Student: The target is a type II toxin-antitoxin system RelE/ParE family toxin from Pedobacter.

Target sequence: MPLTIVWTETAKETYIYVLDYLDEFWGKKHVNNFIKKTDKVFKLVASNPQMFHNIYENDSVRKGLLHKNCAFLYRISEENIELLAFWDTRQEPFL

Starting minibinder: MAKAKILITQVLVEAGDKEALDLFFKMVGRFSPEQLERLAEIIVRVAKRYDPSYINKNPENLPKEVGKDIAKELLKELKKMQ

Structure prediction before any mutation:
Amino acid sequence: MPLTIVWTETAKETYIYVLDYLDEFWGKKHVNNFIKKTDKVFKLVASNPQMFHNIYENDSVRKGLLHKNCAFLYRISEENIELLAFWDTRQEPFL
Amino acid sequence: MAKAKILITQVLVEAGDKEALDLFFKMVGRFSPEQLERLAEIIVRVAKRYDPSYINKNPENLPKEVGKDIAKELLKELKKMQ
């Protein structure tokens, strides 16, 4: 029984930021492929919330991978997968 | 604002500081731009104290003790903002 994906405002904001980075450096085709990959990963996580390692022992927060350089953070609850943030490690020099 | 949120998130995840990460996400929807800037400045300040070049690194490549010190300072500031 798949859980419901819930987008926090921070998750929306950071996901868009990743898309903007991908479009700028790799073009719209890569953005479209990325969206397709993330939709697949979200479906898998919704059906198997524990497929990615928790970042702390006995914790509901997990770090998932969309690919080797792009990660996201989510929280498991009884009914929901709450998306918390997205980042691509290639885009984050310090401010 | 997204860039600061990403930097703070990544640093806290890599540091493994559950208390700091939980408090950050509890508050993240309510931070002013000024509060986010102060948190990001802590990251920069602590990293530079070890080595000025660390601000050019991906946070996942920072030495472990640097990440832990950053998380400790972030937690202190988050508690003040609470």
């Amino acid at each position: 029984m798949p859980l419901t994906i819930v987008w926090t405002e921070t998750a929306k904001e950071t996901y868009i930021y990743v898309l903007d980075y991908l479009d700028e450096f790799w073009g719209k085709k890569h953005v479209n492929n990325f969206i397709k990959k993330t939709d697949k990963v979200f479906k898998l996580v919704a059906s198997n919330p524990q497929m990615f390692h928790n970042i702390y022992e006995n914790d509901s927060v997990r770090k998932g991978l969309l690919h080797k350089n792009c990660a996201f953070l989510y929280r498991i609850s009884e009914e929901n997968i709450e998306l918390l943030a997205f980042w691509d490690t290639r885009q984050e020099p310090f401010l | 604002m997204a860039k600061a949120k990403i930097l703070i998130t990544q640093v806290l995840v890599e540091a493994g500081d559950k208390e700091a990460l939980d408090l950050f996400f509890k508050m993240v929807g309510r931070f002013s731009p000024e509060q986010l800037e102060r948190l990001a400045e802590i990251i920069v300040r602590v990293a530079k104290r070890y080595d000025p070049s660390y601000i050019n690194k991906n946070p996942e490549n920072l030495p472990k003790e640097v990440g832990k010190d950053i998380a400790k300072e972030l937690l202190k500031e988050l508690k003040k903002m609470q």

Tutor: All structures and binding outcomes here are computational estimates, and none has been measured.

Student: What does A2W+K18M do to the binder?

Tutor: Predicted affinity falls sharply, and the variant cannot be placed reliably on the target. In the starting design, Ala2 sits against the target's Glu13 and Tyr17, while Lys18 contacts target Tyr56 and forms a salt bridge with Asp59. Tryptophan may be too bulky for the first site, and methionine cannot supply the charge at the second. Either could be responsible.

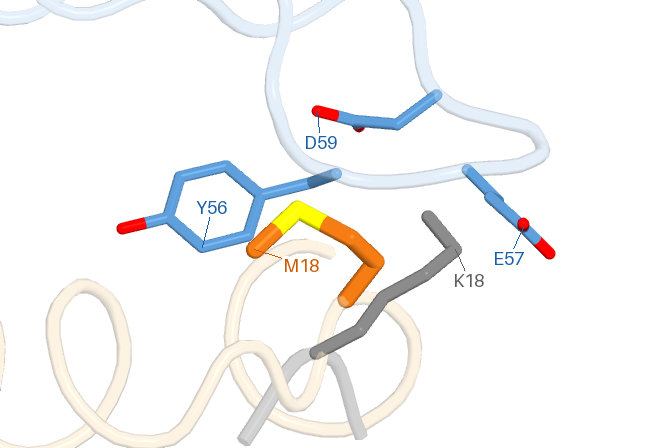
K18M near Tyr56, Glu57 and Asp59, with the old side chain gray, the new one orange and the target's residues blue. Each close-up shows one of several predicted models, with close polar atoms joined by dashes; only those that persist from model to model count as bonds in the text.

Student: What about Q10N+Y54E?

Tutor: It is predicted to be neutral. The shorter Asn10 keeps Gln10's contact with the target's Trp87 and adds a hydrogen bond to it. Binder Tyr54 only grazes target Phe94, so probably little is lost when glutamate gives up that contact. The starting sequence remains the working design.

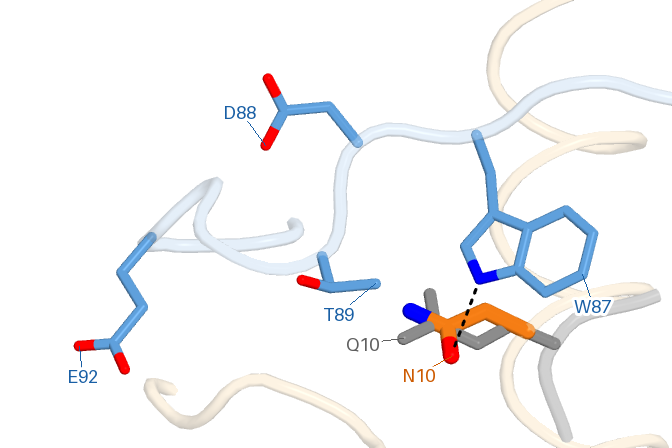
Q10N beside the target's Trp87, Asp88, Thr89 and Glu92.

Student: And M1D+D17G?

Tutor: Predicted binding is much weaker, with no dependable bound arrangement. Binder Met1 has only marginal contact with target Glu13, but aspartate would bring a like charge near it. Binder Asp17, in a loop, makes a backbone hydrogen bond to target Tyr56, and glycine might loosen that loop. These possibilities cannot be separated.

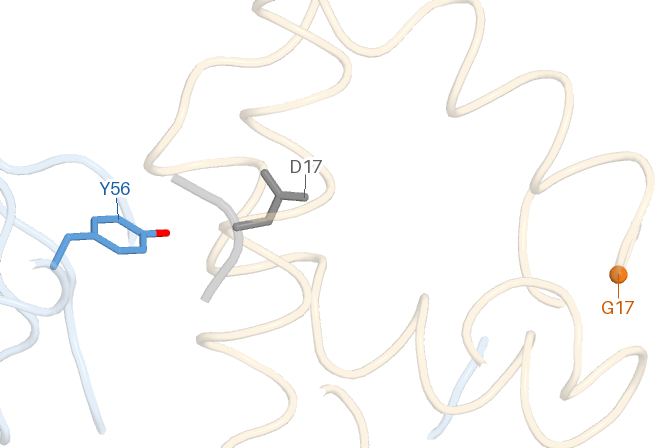
D17G near the target's Tyr56, with the variant overlaid on the earlier design's pose.

Student: How does D17N+A47P fare?

Tutor: It is expected to reduce affinity greatly. Asn17 preserves the backbone hydrogen bond to target Tyr56, although neighboring Lys18 loses its own. Pro47 gives up Ala47's contact with target Phe94. Proline tends to disrupt helices and here sits in the binder's third, making it a plausible but unproven cause.

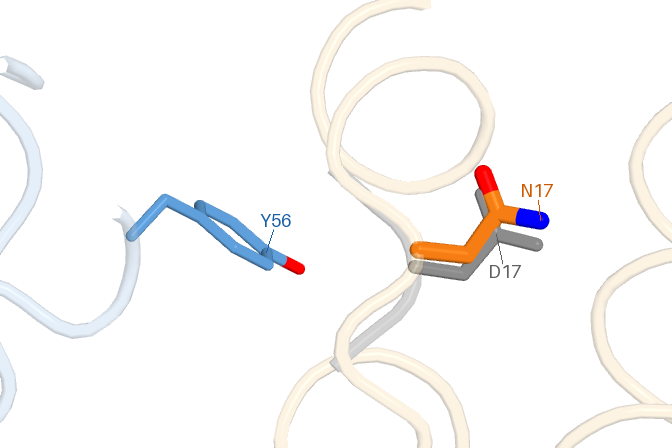
D17N beside the target's Tyr56.

Student: What happens with L21F+N58G?

Tutor: Predicted affinity rises, and this becomes the working design. Leu21, in the binder's second helix, touches the target's Tyr56 and Leu73; Phe21 also reaches Ile55 and Val61. Gly58 gives up Asn58's hydrogen bond to the backbone of target Thr89. The binder also loses the salt bridge from Glu14 to target Lys63 and the backbone hydrogen bonds from Asp17 and Lys18 to Tyr56. Fuller coverage of a hydrophobic patch may outweigh those losses, though the glycine could contribute too.

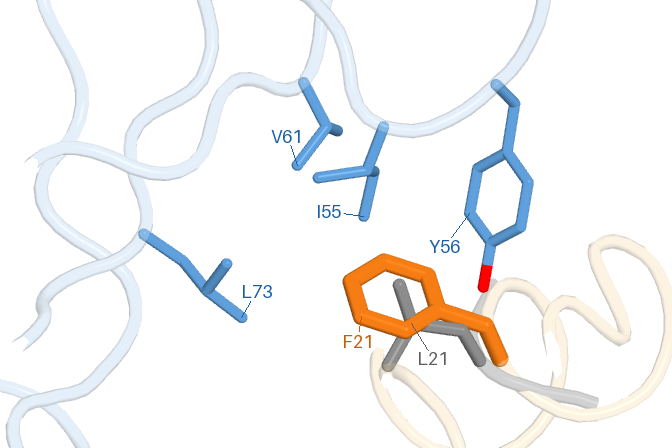
L21F among the target's Ile55, Tyr56, Val61 and Leu73.

Student: From there, what does L7E+E14Q do?

Tutor: It is predicted to be strongly deleterious, and the complex has no reliable structure. Leu7, in the binder's first helix, rests on target Phe94, an aromatic surface poorly suited to a charged glutamate. Binder Glu14 only brushes target Lys63 by now, but glutamine removes any remaining charge attraction, so it may share the blame.

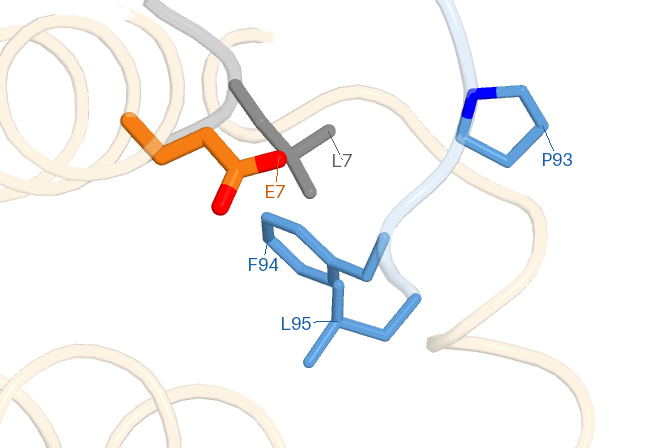
L7E near the target's Pro93, Phe94 and Leu95.

Student: What about T9I+V28L?

Tutor: Predicted binding is weaker. Binder Thr9 lies against target Trp87, whereas Ile9 only skims that ring and the target's Thr10, Leu73 and Ala85. Binder Leu28 contacts Thr10 just as Val28 does. Both side chains grow, and my inference is that the extra bulk fits less snugly.

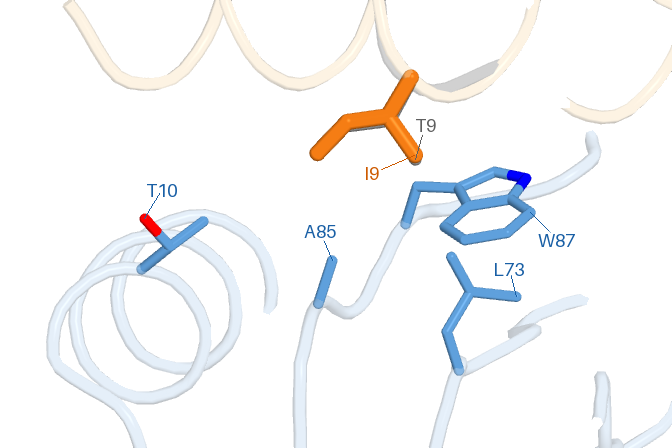
T9I near the target's Thr10, Leu73, Ala85 and Trp87.

Student: And F21L+I55A?

Tutor: Predicted affinity is essentially unchanged, so the working design stays. Returning to Leu21 gives up the target's Ile55 and Val61. However, the binder's own Ile55, only loosely touching target Pro93 and Phe94, becomes an alanine that contacts target Leu95, as does binder Val44. Binder Asp17 also regains its hydrogen bond to Tyr56. These gains may offset the smaller side chain at 21.

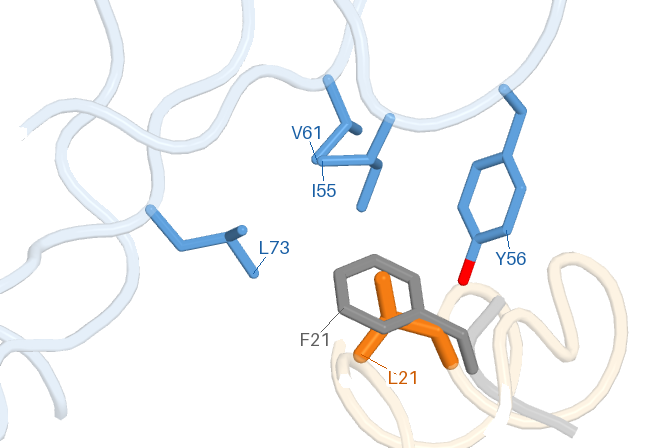
F21L among the target's Ile55, Tyr56, Val61 and Leu73.

Student: What if the pair is F21L+K57M?

Tutor: Predicted affinity falls. Leu21 loses the same target contacts and Asp17 again recovers its hydrogen bond, but nothing new forms with target Leu95. Met57, in a binder loop, merely grazes target Glu92, Pro93 and Phe94, where Lys57 grazes Phe94. This fits a benefit from Phe21, although removing the lysine could also matter.

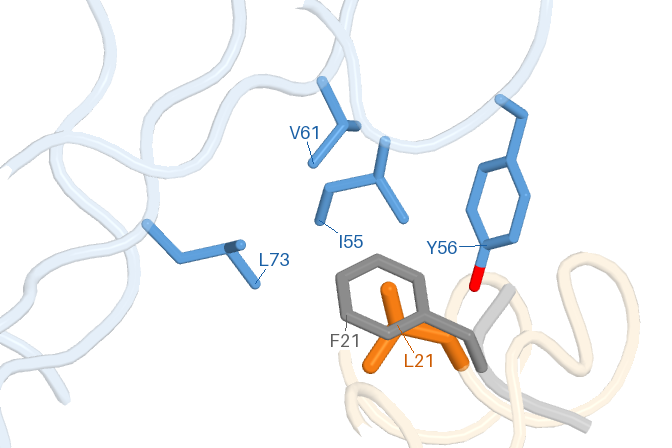
F21L with the target's Ile55, Tyr56, Val61 and Leu73.

Student: How about Q10M+P59A?

Tutor: The pair is predicted to be neutral and is not kept. Met10 lies against target Trp87 as Gln10 does, and binder residue 59 stays at the fringe of target Phe94. Together with the asparagine variant, this suggests that binder position 10 accepts polar or nonpolar side chains.

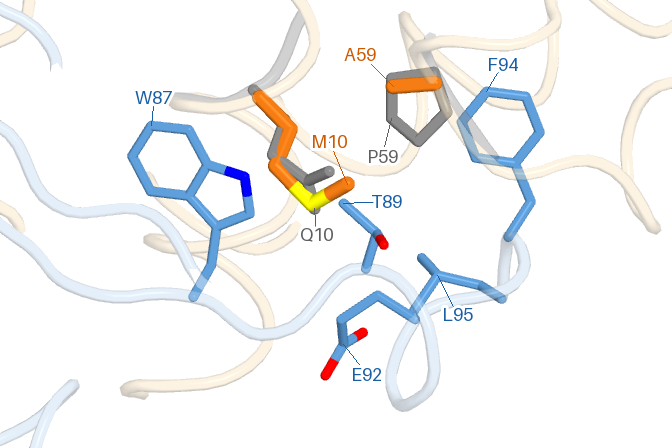
Q10M and P59A with the target's Trp87, Thr89, Glu92, Phe94 and Leu95.

Student: What comes of E14Q+K18E?

Tutor: Predicted affinity drops steeply, and no convincing binding position emerges. Glutamate replaces binder Lys18's salt bridge partner role with a negative charge that would likely repel target Asp59. But E14Q, near target Lys63, now appears in two strongly deleterious variants, so the charge reversal alone cannot be blamed.

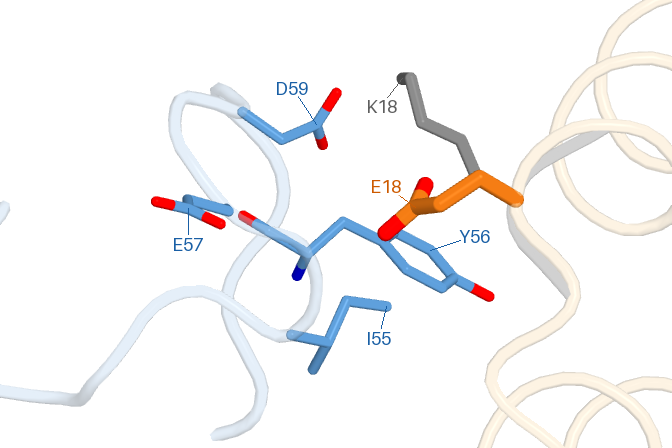
K18E near the target's Ile55, Tyr56, Glu57 and Asp59, with the variant overlaid on the earlier design's pose.

Student: And L12I+E60M?

Tutor: Predicted binding is about the same. Before and after, binder residue 12 is only in faint contact with target Tyr56, and residue 60 with target Thr89, so both seem peripheral. Binder Glu14 recovers its salt bridge to Lys63 without an evident benefit, and the working design stands.

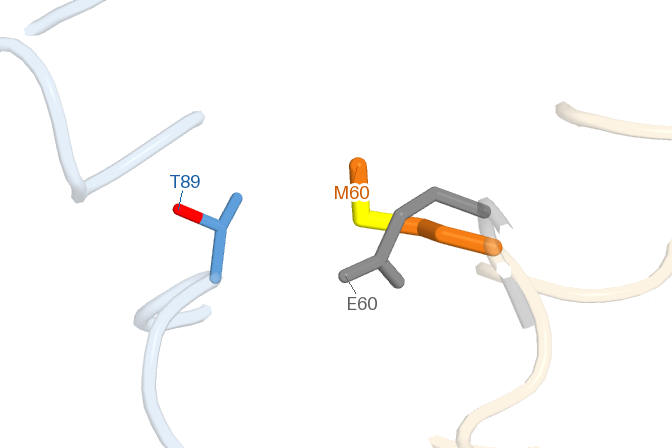
E60M near the target's Thr89.

Student: What does K18R+Y54M do?

Tutor: It is expected to reduce affinity. Arg18 keeps the contact with target Tyr56 and the salt bridge to Asp59, and lies more closely against that aspartate. Met54 brushes target Phe94 where Tyr54 has no lasting contact, and binder Val44 gains target Leu95. The contacts do not explain the decline.

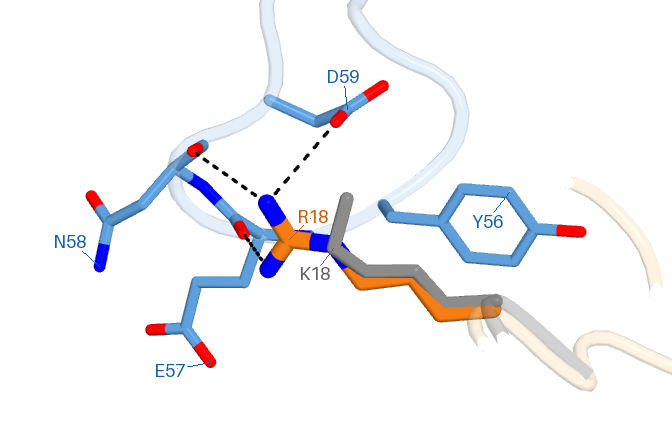
K18R beside the target's Tyr56, Glu57, Asn58 and Asp59.

Student: What about A2Q+V28E?

Tutor: Predicted binding is far weaker. Gln2 retains Ala2's contacts with target Glu13 and Tyr17. Glu28 keeps Val28's contact with target Thr10, hydrogen bonds to its side chain and backbone, and reaches target Glu9. Meanwhile, binder Phe25 loses target Leu73 and gains Thr10, and Phe21 gains target Leu84. The second helix may be shifting to a poorer fit, or glutamine may crowd position 2.

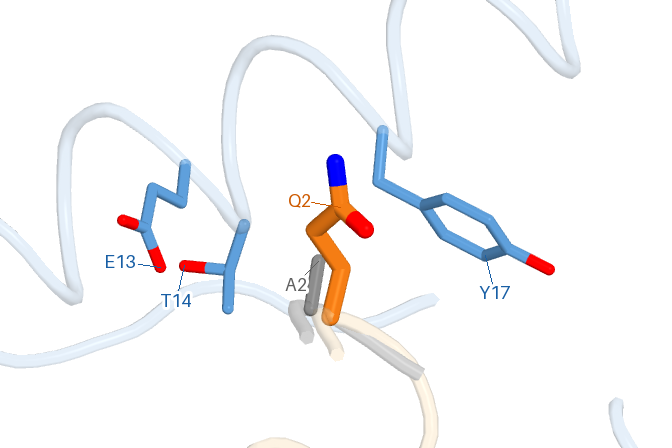
A2Q beside the target's Glu13, Thr14 and Tyr17.

Student: And K3R+G29D?

Tutor: This is predicted to be beneficial and becomes the working design. Arg3 keeps Lys3's contact with target Tyr17 and adds a hydrogen bond to the backbone of Phe94. Where Gly29 has no stable contact, Asp29 meets target Glu9 and hydrogen bonds to the side chain and backbone of Thr10. Either replacement may drive the gain. Glu28 makes similar bonds in a deleterious variant; the difference may be that Asp29 leaves Val28 and the existing hydrophobic contacts intact.

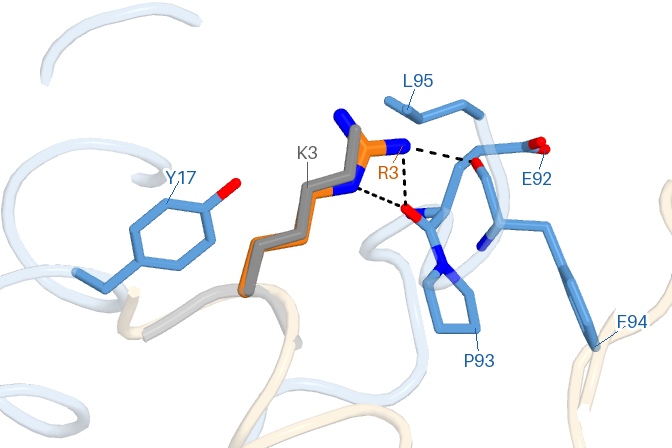
K3R with the target's Tyr17, Glu92, Pro93, Phe94 and Leu95.

Student: How does I6S+F21I fare?

Tutor: Predicted affinity falls. Binder Ile6 nestles among target Thr14, Tyr17 and Trp87; serine keeps only Trp87 and adds a hydrogen bond to the backbone of Phe86. Ile21 loses target Val61 and only skims Ile55, Tyr56 and Leu73. Binder Arg3, Thr9 and Val13 gain contacts, but these apparently cannot make up for thinner coverage of two hydrophobic sites.

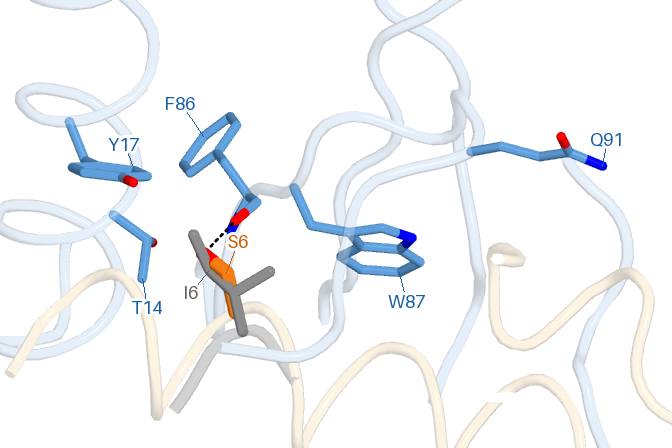
I6S among the target's Thr14, Tyr17, Phe86, Trp87 and Gln91.

Student: Which design is best overall?

Tutor: The one carrying K3R+L21F+G29D+N58G. Its interface is modelled with confidence, and its predicted binding is much stronger than the starting design's.

Final sequence: MARAKILITQVLVEAGDKEAFDLFFKMVDRFSPEQLERLAEIIVRVAKRYDPSYINKGPENLPKEVGKDIAKELLKELKKMQ

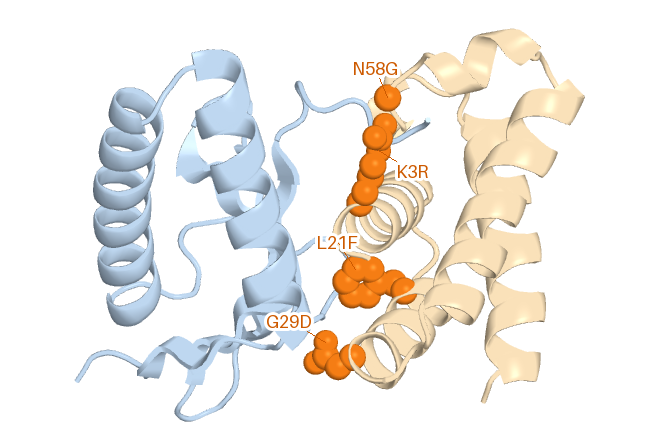
The whole final complex, with the target pale blue, the binder pale orange and side chains that differ from the start as orange spheres.

Student: So what does this target want from a binder?

Tutor: The predictions favor close hydrophobic coverage from the binder's first two helices, though paired replacements leave individual contributions uncertain. In the first, Ile6 fills the space among target Thr14, Tyr17 and Trp87, Thr9 and Gln10 flank Trp87, and Val13 meets Leu73. In the second, aromatic Phe21 covers target Ile55, Tyr56, Val61 and Leu73, while Phe25 covers Leu73, Leu84 and Ala85. Nonpolar binder residues Leu7, Ile43, Val44 and Ile55 gather around target Phe94.

Around that core, the predictions favor well-placed polar groups: Lys18 opposite target Asp59, Arg3 reaching the backbone of Phe94, and Asp29 bonding to Thr10. Binder Lys5 also pairs with target Glu13. Positions 10, 12, 59 and 60 appear tolerant.

They favor keeping Ala2 small, Val28 compact, and Glu14 and Asp17 as they are. They argue against negative charge at binder positions 7, 18 and 28, proline in the third helix, and trading hydrophobic contact at 6 and 21 for an extra hydrogen bond.